# Editing a nanobody against MsgA

The surface this nanobody covers on the DinI-like protein MsgA, from *Vibrio tapetis*, spans helix, strand and neighbouring loops, mixing hydrophobic side chains with polar and charged ones. All structures and binding outcomes here are computed predictions, not experimental findings.

Target sequence: MRVEMMVQKDKLPKNGLSLITVELEKRLHGIFPDAKVRVRAGTSNRLDIYAHKDKKTLANNIVEQAFNEADEWLFSES

Starting nanobody: EVQLVESGGGVVQPGGSLRLSCAASGFRFEFHSMSWVRQAPGKGPEWVSAISMFGELAYYADSVKGRFTISRDNSKNTLYLQMNSLRPEDTALYYCAKDKLVTTRGNYKISSQGTLVTVSS

Predicted complex (target, then binder):
């Protein structure tokens, strides 16, 4: 499984890309131990999940749940 | 505070079109999936559509598939519902809602006044 994300950097804290990478890998490895996450800065927001169809929905839910909780892990120092 | 303000409702003839807007504030709109929910007179809330936080996945109730299109503009903190081929049974008060997950249909809290859509001859 490969998860590729592009985010607009203007609203992220310092080291925001690294924080996202670490958190998403941690959450995904609970179910998908071979998952690889790559997060890049860009001019738009994108999420691409490269996996079998039935695994994409579960992976997307894990990512969305992480961002629902972003105050706890992404913005906790600001 | 989380604030959701719907607009774009009105009275339209069957077969007509309307575009609803939902202006969001008080939370990080781009990090949350969003839904449209409607409530017809004398009925409970009915989930209509949901869209993922970056807009790449969209889901629709069977009753509206092919007629309604959900979209979002994260630069404007705005959610949209394009409603085409409207029918009398689409008459309802329409709300937007902040979802937990794009797949958790029907598990949302309505906290806004909504926008009224009336489809009538």
């Amino acid at each position: 499984m490969r998860v590729e994300m592009m985010v607009q950097k203007d609203k992220l804290p310092k080291n925001g890309l690294s924080l996202i990478t670490v958190e998403l890998e941690k959450r995904l490895h609970g179910i998908f131990p071979d998952a690889k996450v790559r997060v890049r800065a860009g001019t738009s927001n994108r999420l691409d999940i490269y996996a079998h169809k039935d695994k994409k929905t579960l992976a997307n839910n894990i990512v969305e749940q992480a961002f629902n909780e972003a105050d706890e892990w992404l913005f906790s120092e600001s | 505070e989380v604030q959701l303000v719907e607009s774009g409702g009105g009275v339209v003839q069957p077969g007509g079109s309307l575009r609803l807007s939902c202006a969001a504030s008080g939370f990080r709109f781009e990090f949350h999936s969003m839904s449209w929910v409607r409530q017809a007179p004398g009925k409970g809330p009915e989930w209509v559509s949901a869209i993922s936080m970056f807009g790449e996945l969209a889901y629709y109730a069977d009753s509206v598939k092919g007629r309604f299109t959900i979209s979002r503009d994260n630069s404007k903190n705005t959610l949209y519902l394009q409603m085409n081929s409207l029918r009398p049974e689409d008459t309802a008060l329409y709300y937007c809602a902040k979802d937990k997950l794009v797949t958790t249909r029907g598990n949302y809290k309505i906290s806004s006044q909504g926008t009224l859509v009336t489809v009538s001859s």

Residues are numbered sequentially along each chain, not by an antibody scheme. Each design edits the running best, initially the starting nanobody, and is compared with it.

## F31Y and E56N

Is binding better, worse or the same with F31Y and E56N? Better, by prediction, and both are carried forward.

Binder Tyr31 keeps phenylalanine's packing against target Phe67 and Phe75, adding Ala70 and a backbone hydrogen bond to Asn68. Binder Asn56 trades glutamate's hydrogen bond to the target's Leu47 backbone for one to Asn60. Removing a negative charge near target Asp48 may relieve repulsion, though neither edit can be credited alone.

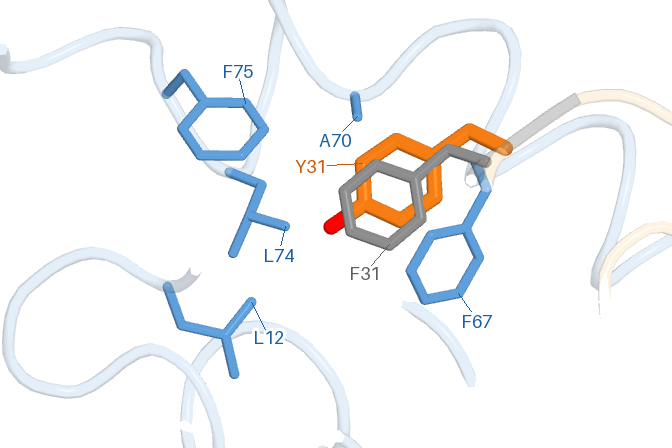
F31Y (old side chain gray, new orange) with target Leu12, Phe67, Ala70, Leu74 and Phe75 in blue. In every panel, a dashed line is a polar contact in that particular model; only those that persist from model to model count as bonds in the text.

## S33T and T103L

Do S33T and T103L improve the binder? It appears not; predicted binding worsens.

Binder Thr33 hydrogen-bonds to target Glu64, which serine only grazed. Binder Leu103 rests against target Thr57 and Asn61 but cannot keep threonine's hydrogen bond to the latter. Binder Met53 also loses its backbone bond to target Glu64, so the polar losses may outweigh the gain.

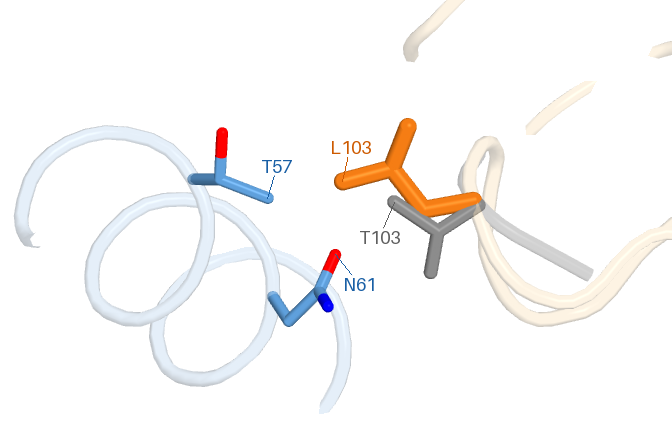
T103L beside target Thr57 and Asn61.

## R28Y and E30Y

Is the pair R28Y and E30Y affinity-enhancing, affinity-reducing or neutral? Strongly affinity-reducing, as modelled.

Beforehand, binder Arg28 forms a salt bridge with target Asp71 and lies against Phe75, while binder Glu30 skims target Lys11 and Asn45. Tyrosine cannot supply arginine's charge, but this design has no reliable placement, so its contacts are unknown.

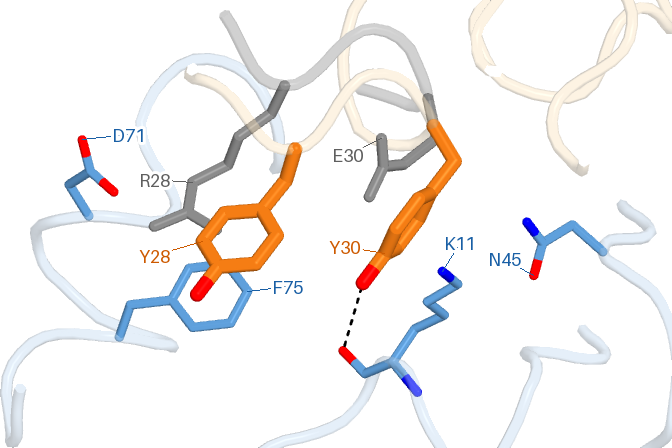
R28Y and E30Y with target Lys11, Asn45, Asp71 and Phe75.

## R28Y

Does R28Y alone hurt binding? Yes, it is predicted to.

Binder Tyr28 still meets target Phe75, but the salt bridge is gone and the nanobody shifts. Binder Tyr31 leaves target Phe67 and Ala70 for Gln8 and Leu12. A new salt bridge from binder Glu30 to target Lys11 apparently fails to compensate.

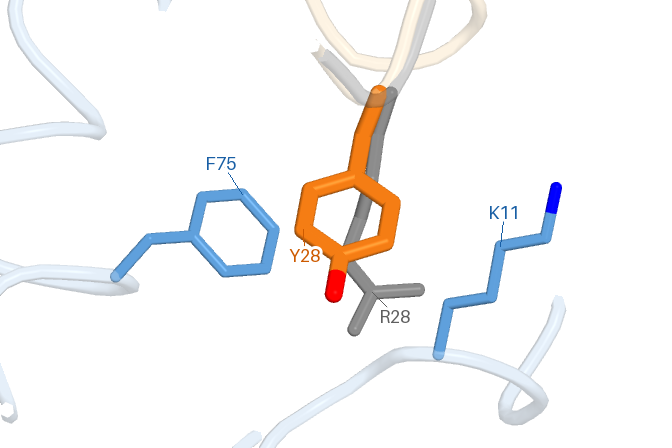
R28Y near target Lys11 and Phe75, with the old binder laid onto the new pose.

## Y31F, M53F and L101G

How does a design with Y31F, M53F and L101G compare with the running best? Its computed binding is worse.

The edits remove a hydroxyl beside target Phe75, replace a flexible methionine at target Val63, Glu64 and Phe67 with a rigid ring, and strip away a side chain touching target Asn61, Glu64 and Gln65. The resulting pose is too uncertain to show which matters.

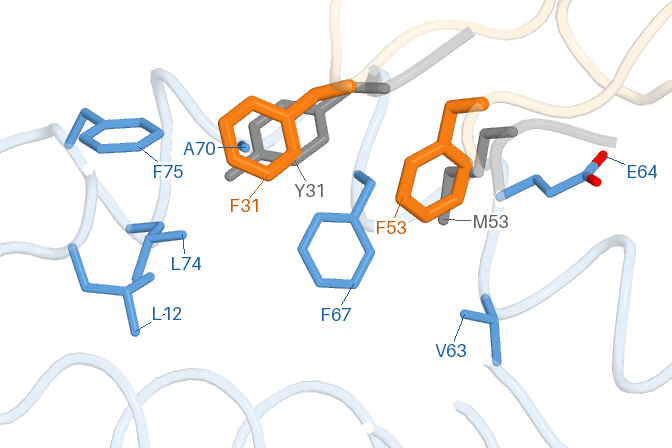
Y31F and M53F amid target residues including Val63, Glu64, Phe67 and Phe75.

## R28I

Is the binder improved by R28I? Apparently not; modelled binding weakens.

Binder Ile28 preserves contact with target Phe75 but cannot pair with Asp71. Binder Glu30 again gains a salt bridge to target Lys11. With both a ring and a branched side chain falling short, arginine's charge looks like the missing ingredient.

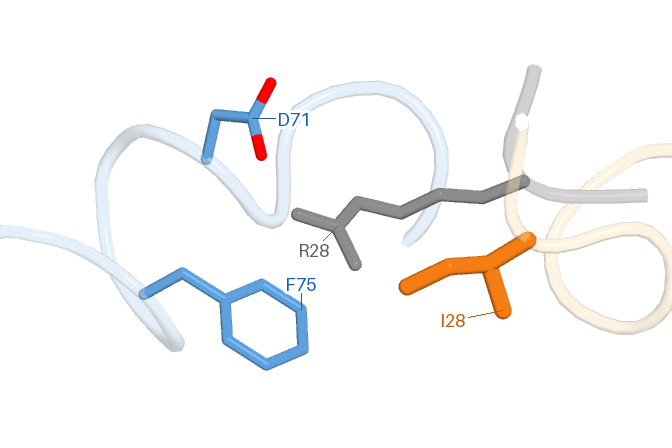
R28I beside target Asp71 and Phe75.

## S33N and T103Q

Do S33N and T103Q raise affinity, lower it or leave it alone? They lower predicted affinity.

Binder Asn33 gains a hydrogen bond to target Glu64, while binder Gln103 gives up the bond to target Asn61 and leans on Thr57. Contacts with target Val63, Asn68 and Ala70 lapse elsewhere as others form, leaving no clear single cause.

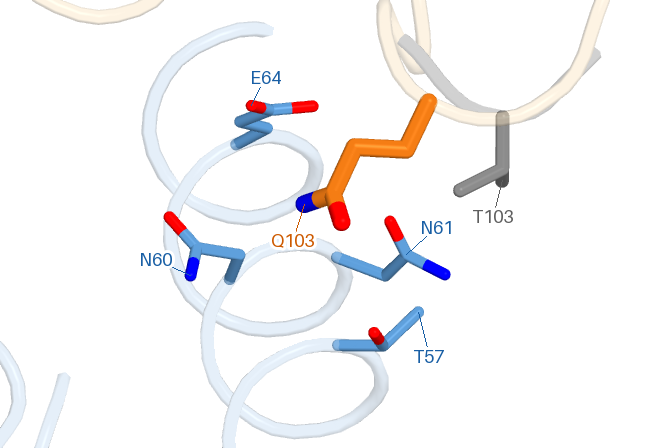
T103Q with target Thr57, Asn60, Asn61 and Glu64.

## G55E

Does G55E hurt binding? No, it is predicted to help greatly, and it joins the running best.

Binder Gly55 has no stable partner, whereas Glu55 makes a backbone-to-backbone hydrogen bond with target Asn45. The backbone of binder Glu30 also bonds to that residue. Since the new bond at 55 does not involve the carboxylate, replacing flexible glycine may work by steadying the binder's loop.

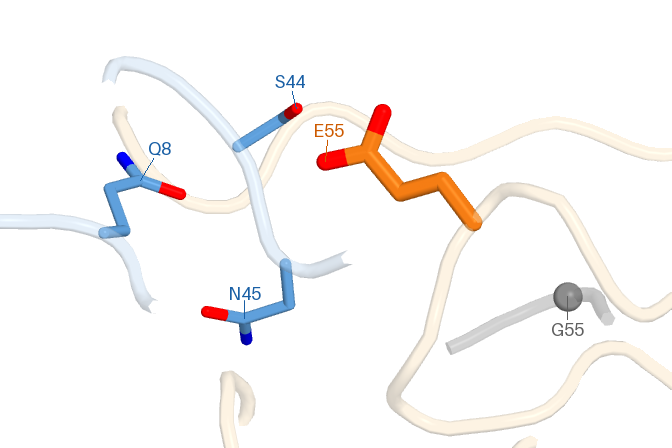
G55E near target Gln8, Ser44 and Asn45.

## Y31F, M53Q and E55G

Is binding better, worse or unchanged with Y31F, M53Q and E55G? Far worse, by prediction.

Binder Gly55 gives up the backbone bond to target Asn45. In the running best, binder Tyr31 now hydrogen-bonds to the backbone of target Lys11, which phenylalanine's ring cannot do. Binder Gln53 adds bonds to target Glu64 and Asn68, seemingly too little to offset those losses.

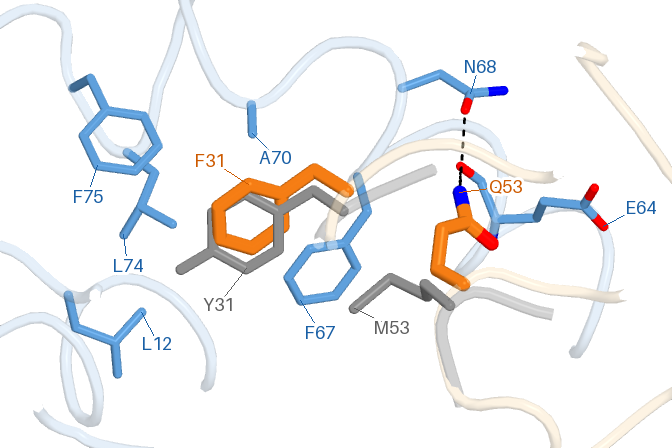
Y31F and M53Q amid target residues including Glu64, Phe67, Asn68 and Phe75.

## R28V

Does R28V improve the binder? It appears not; computed binding falls sharply.

Binder Val28 touches target Lys11 and Phe75 but forfeits the Asp71 salt bridge, and binder Tyr31 slips off target Leu74. Hydrophobic contact again seems a poor substitute for the charge pair.

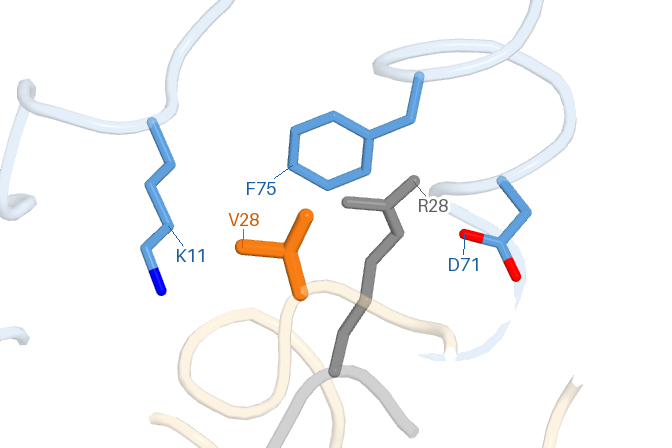
R28V with target Lys11, Asp71 and Phe75.

## F54D, E55T and N56R

Are F54D, E55T and N56R together enhancing, reducing or neutral for affinity? Strongly reducing, the prediction says.

Binder Phe54 normally nestles among target Met5, Asn45, Arg46, Leu47, Val63 and Phe67, a largely hydrophobic site that should suit aspartate poorly. Binder Asn56 bonds to the target's Leu47 backbone beside Arg46, which could repel an incoming arginine. Both ideas remain inferences, because no dependable pose emerges.

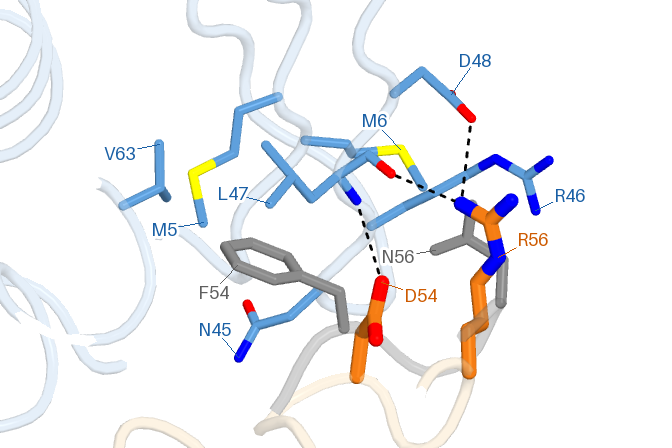
F54D and N56R with target residues including Met5, Arg46, Leu47 and Val63.

## T103A

Does T103A harm binding? No, predicted binding is essentially unchanged, and the running best stays as it is.

Binder Ala103 only brushes target Asn61, where threonine made a hydrogen bond. That bond seems dispensable, so its loss alone probably does not explain the earlier Leu103 and Gln103 designs.

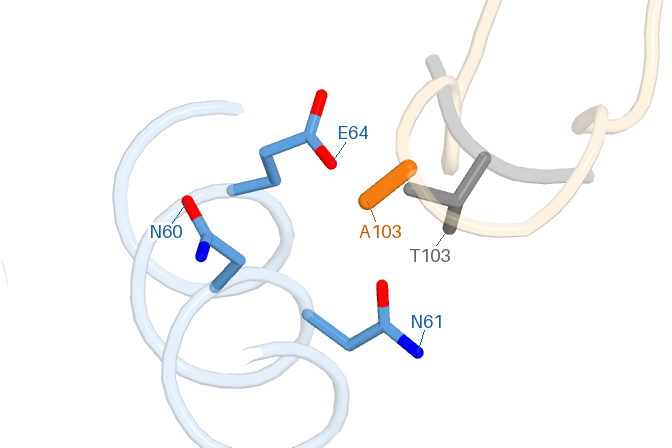
T103A near target Asn60, Asn61 and Glu64.

## R28F and Y31F

Do R28F and Y31F leave binding better, worse or the same? Much worse, as modelled.

Both new rings touch target Lys11 and Phe75, but the salt bridge to target Asp71 and the hydrogen bond to the Lys11 backbone disappear. Binder Phe31 also loses target Phe67 and Leu74. This patch appears to need polar anchors alongside packing.

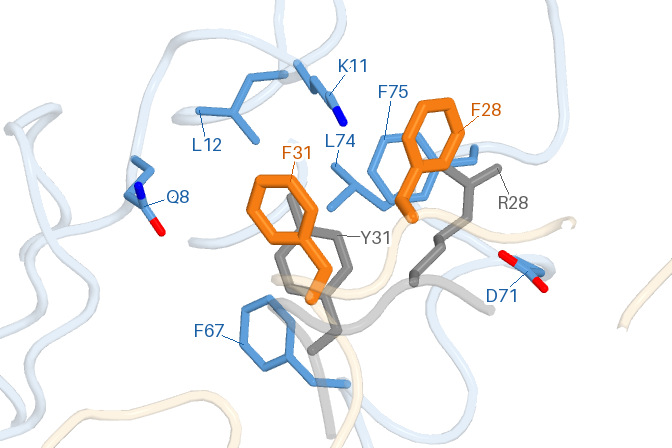
R28F and Y31F amid target residues including Lys11, Phe67, Asp71 and Phe75.

## E30S, T103A and T104S

Is the binder improved by E30S, T103A and T104S? It appears so in the prediction, and all three are carried forward.

Binder Ser30 keeps the backbone bond to target Asn45 while dropping glutamate's contact with Lys11. Binder Tyr31 gains packing against target Val7 and Lys11, and binder Met53 gains a backbone bond to target Asn45. Neither binder Ala103 nor Ser104 has a lasting target contact. The smaller residue at 30 may let its neighbour settle in, but that edit is not isolated.

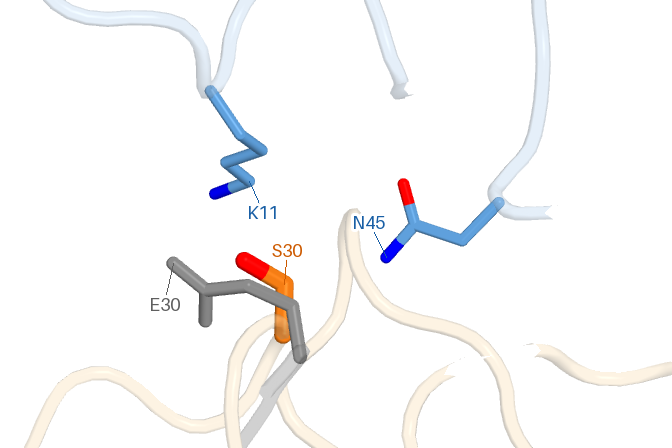
E30S beside target Lys11 and Asn45.

## Y31S, E55D and K100L

Do Y31S, E55D and K100L enhance affinity, reduce it or neither? They reduce computed affinity greatly.

Binder Ser31 scarcely reaches the hydrophobic patch that tyrosine filled, plausibly the main cost. Binder Leu100 loses lysine's contact with target Asn68. Binder Asp55 engages target Asn45 more extensively, but binder Ser30 and Met53 lose their backbone bonds to it.

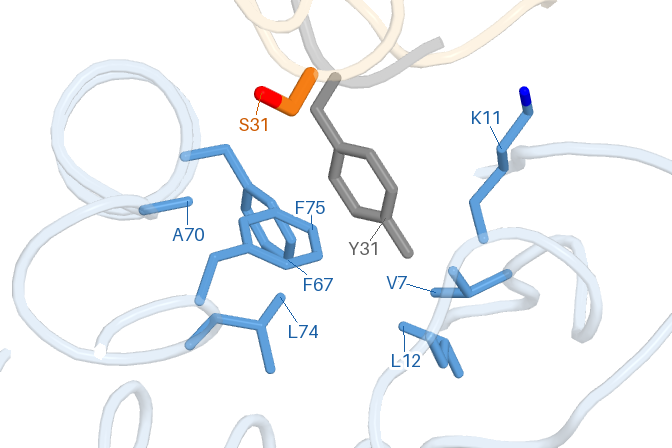
Y31S among target residues including Val7, Lys11, Phe67, Leu74 and Phe75.

## R28H and Y31F

Do R28H and Y31F hurt binding? Yes, they are expected to.

Binder His28 stays against target Phe75, and binder Phe31 retains all of tyrosine's packing partners. Missing are the bond to the target's Lys11 backbone and the salt bridge to Asp71, for which shorter, mostly neutral histidine is ill suited. One or both polar losses probably explain the drop.

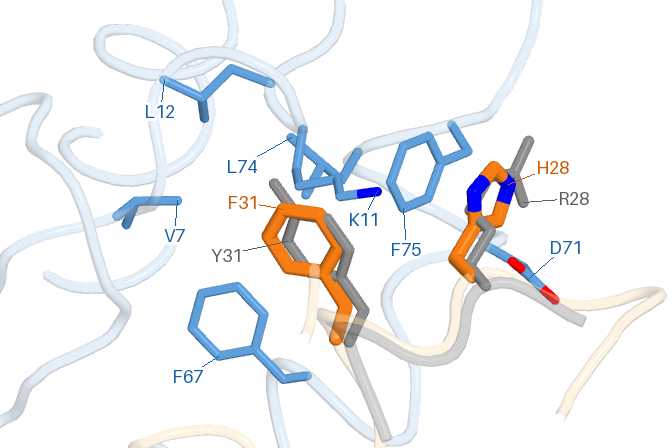
R28H and Y31F with target residues including Lys11, Phe67, Asp71 and Phe75.

## What MsgA wants from a binder

The overall best design carries E30S, F31Y, G55E, E56N, T103A and T104S, and is predicted to bind far better than the start, with a confidently modelled interface.

Final sequence: EVQLVESGGGVVQPGGSLRLSCAASGFRFSYHSMSWVRQAPGKGPEWVSAISMFENLAYYADSVKGRFTISRDNSKNTLYLQMNSLRPEDTALYYCAKDKLVASRGNYKISSQGTLVTVSS

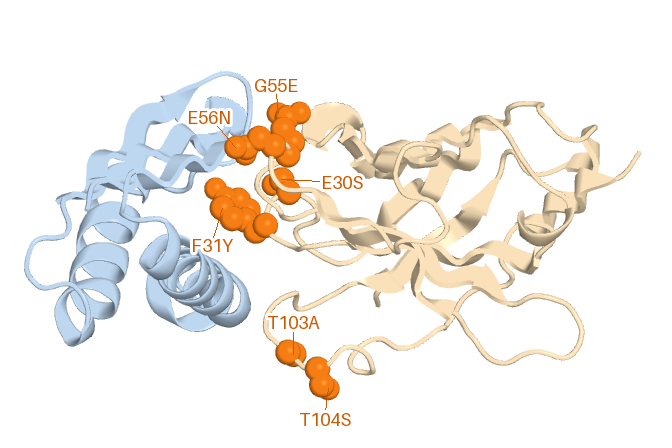
The final complex, with the target pale blue, the binder pale orange and side chains that differ from the start as orange spheres.

The predictions favor arginine at binder position 28, pairing with target Asp71 while resting on Phe75. They also favor tyrosine at 31, with its ring against target Phe67, Leu74 and Phe75 and its hydroxyl reaching the Lys11 backbone, although that position only changes alongside others.

In the binder's 53–56 loop, glutamate at 55 is strongly preferred to glycine, with its backbone bonded to target Asn45. Combined edits suggest keeping binder Met53 and Phe54 for hydrophobic packing, a neutral polar residue at 56 and a small one at 30. Position 103 tolerates alanine.

The predictions argue against trading the binder's Arg28 for packing alone and, more tentatively, against shrinking Tyr31 or placing charges at 54 and 56.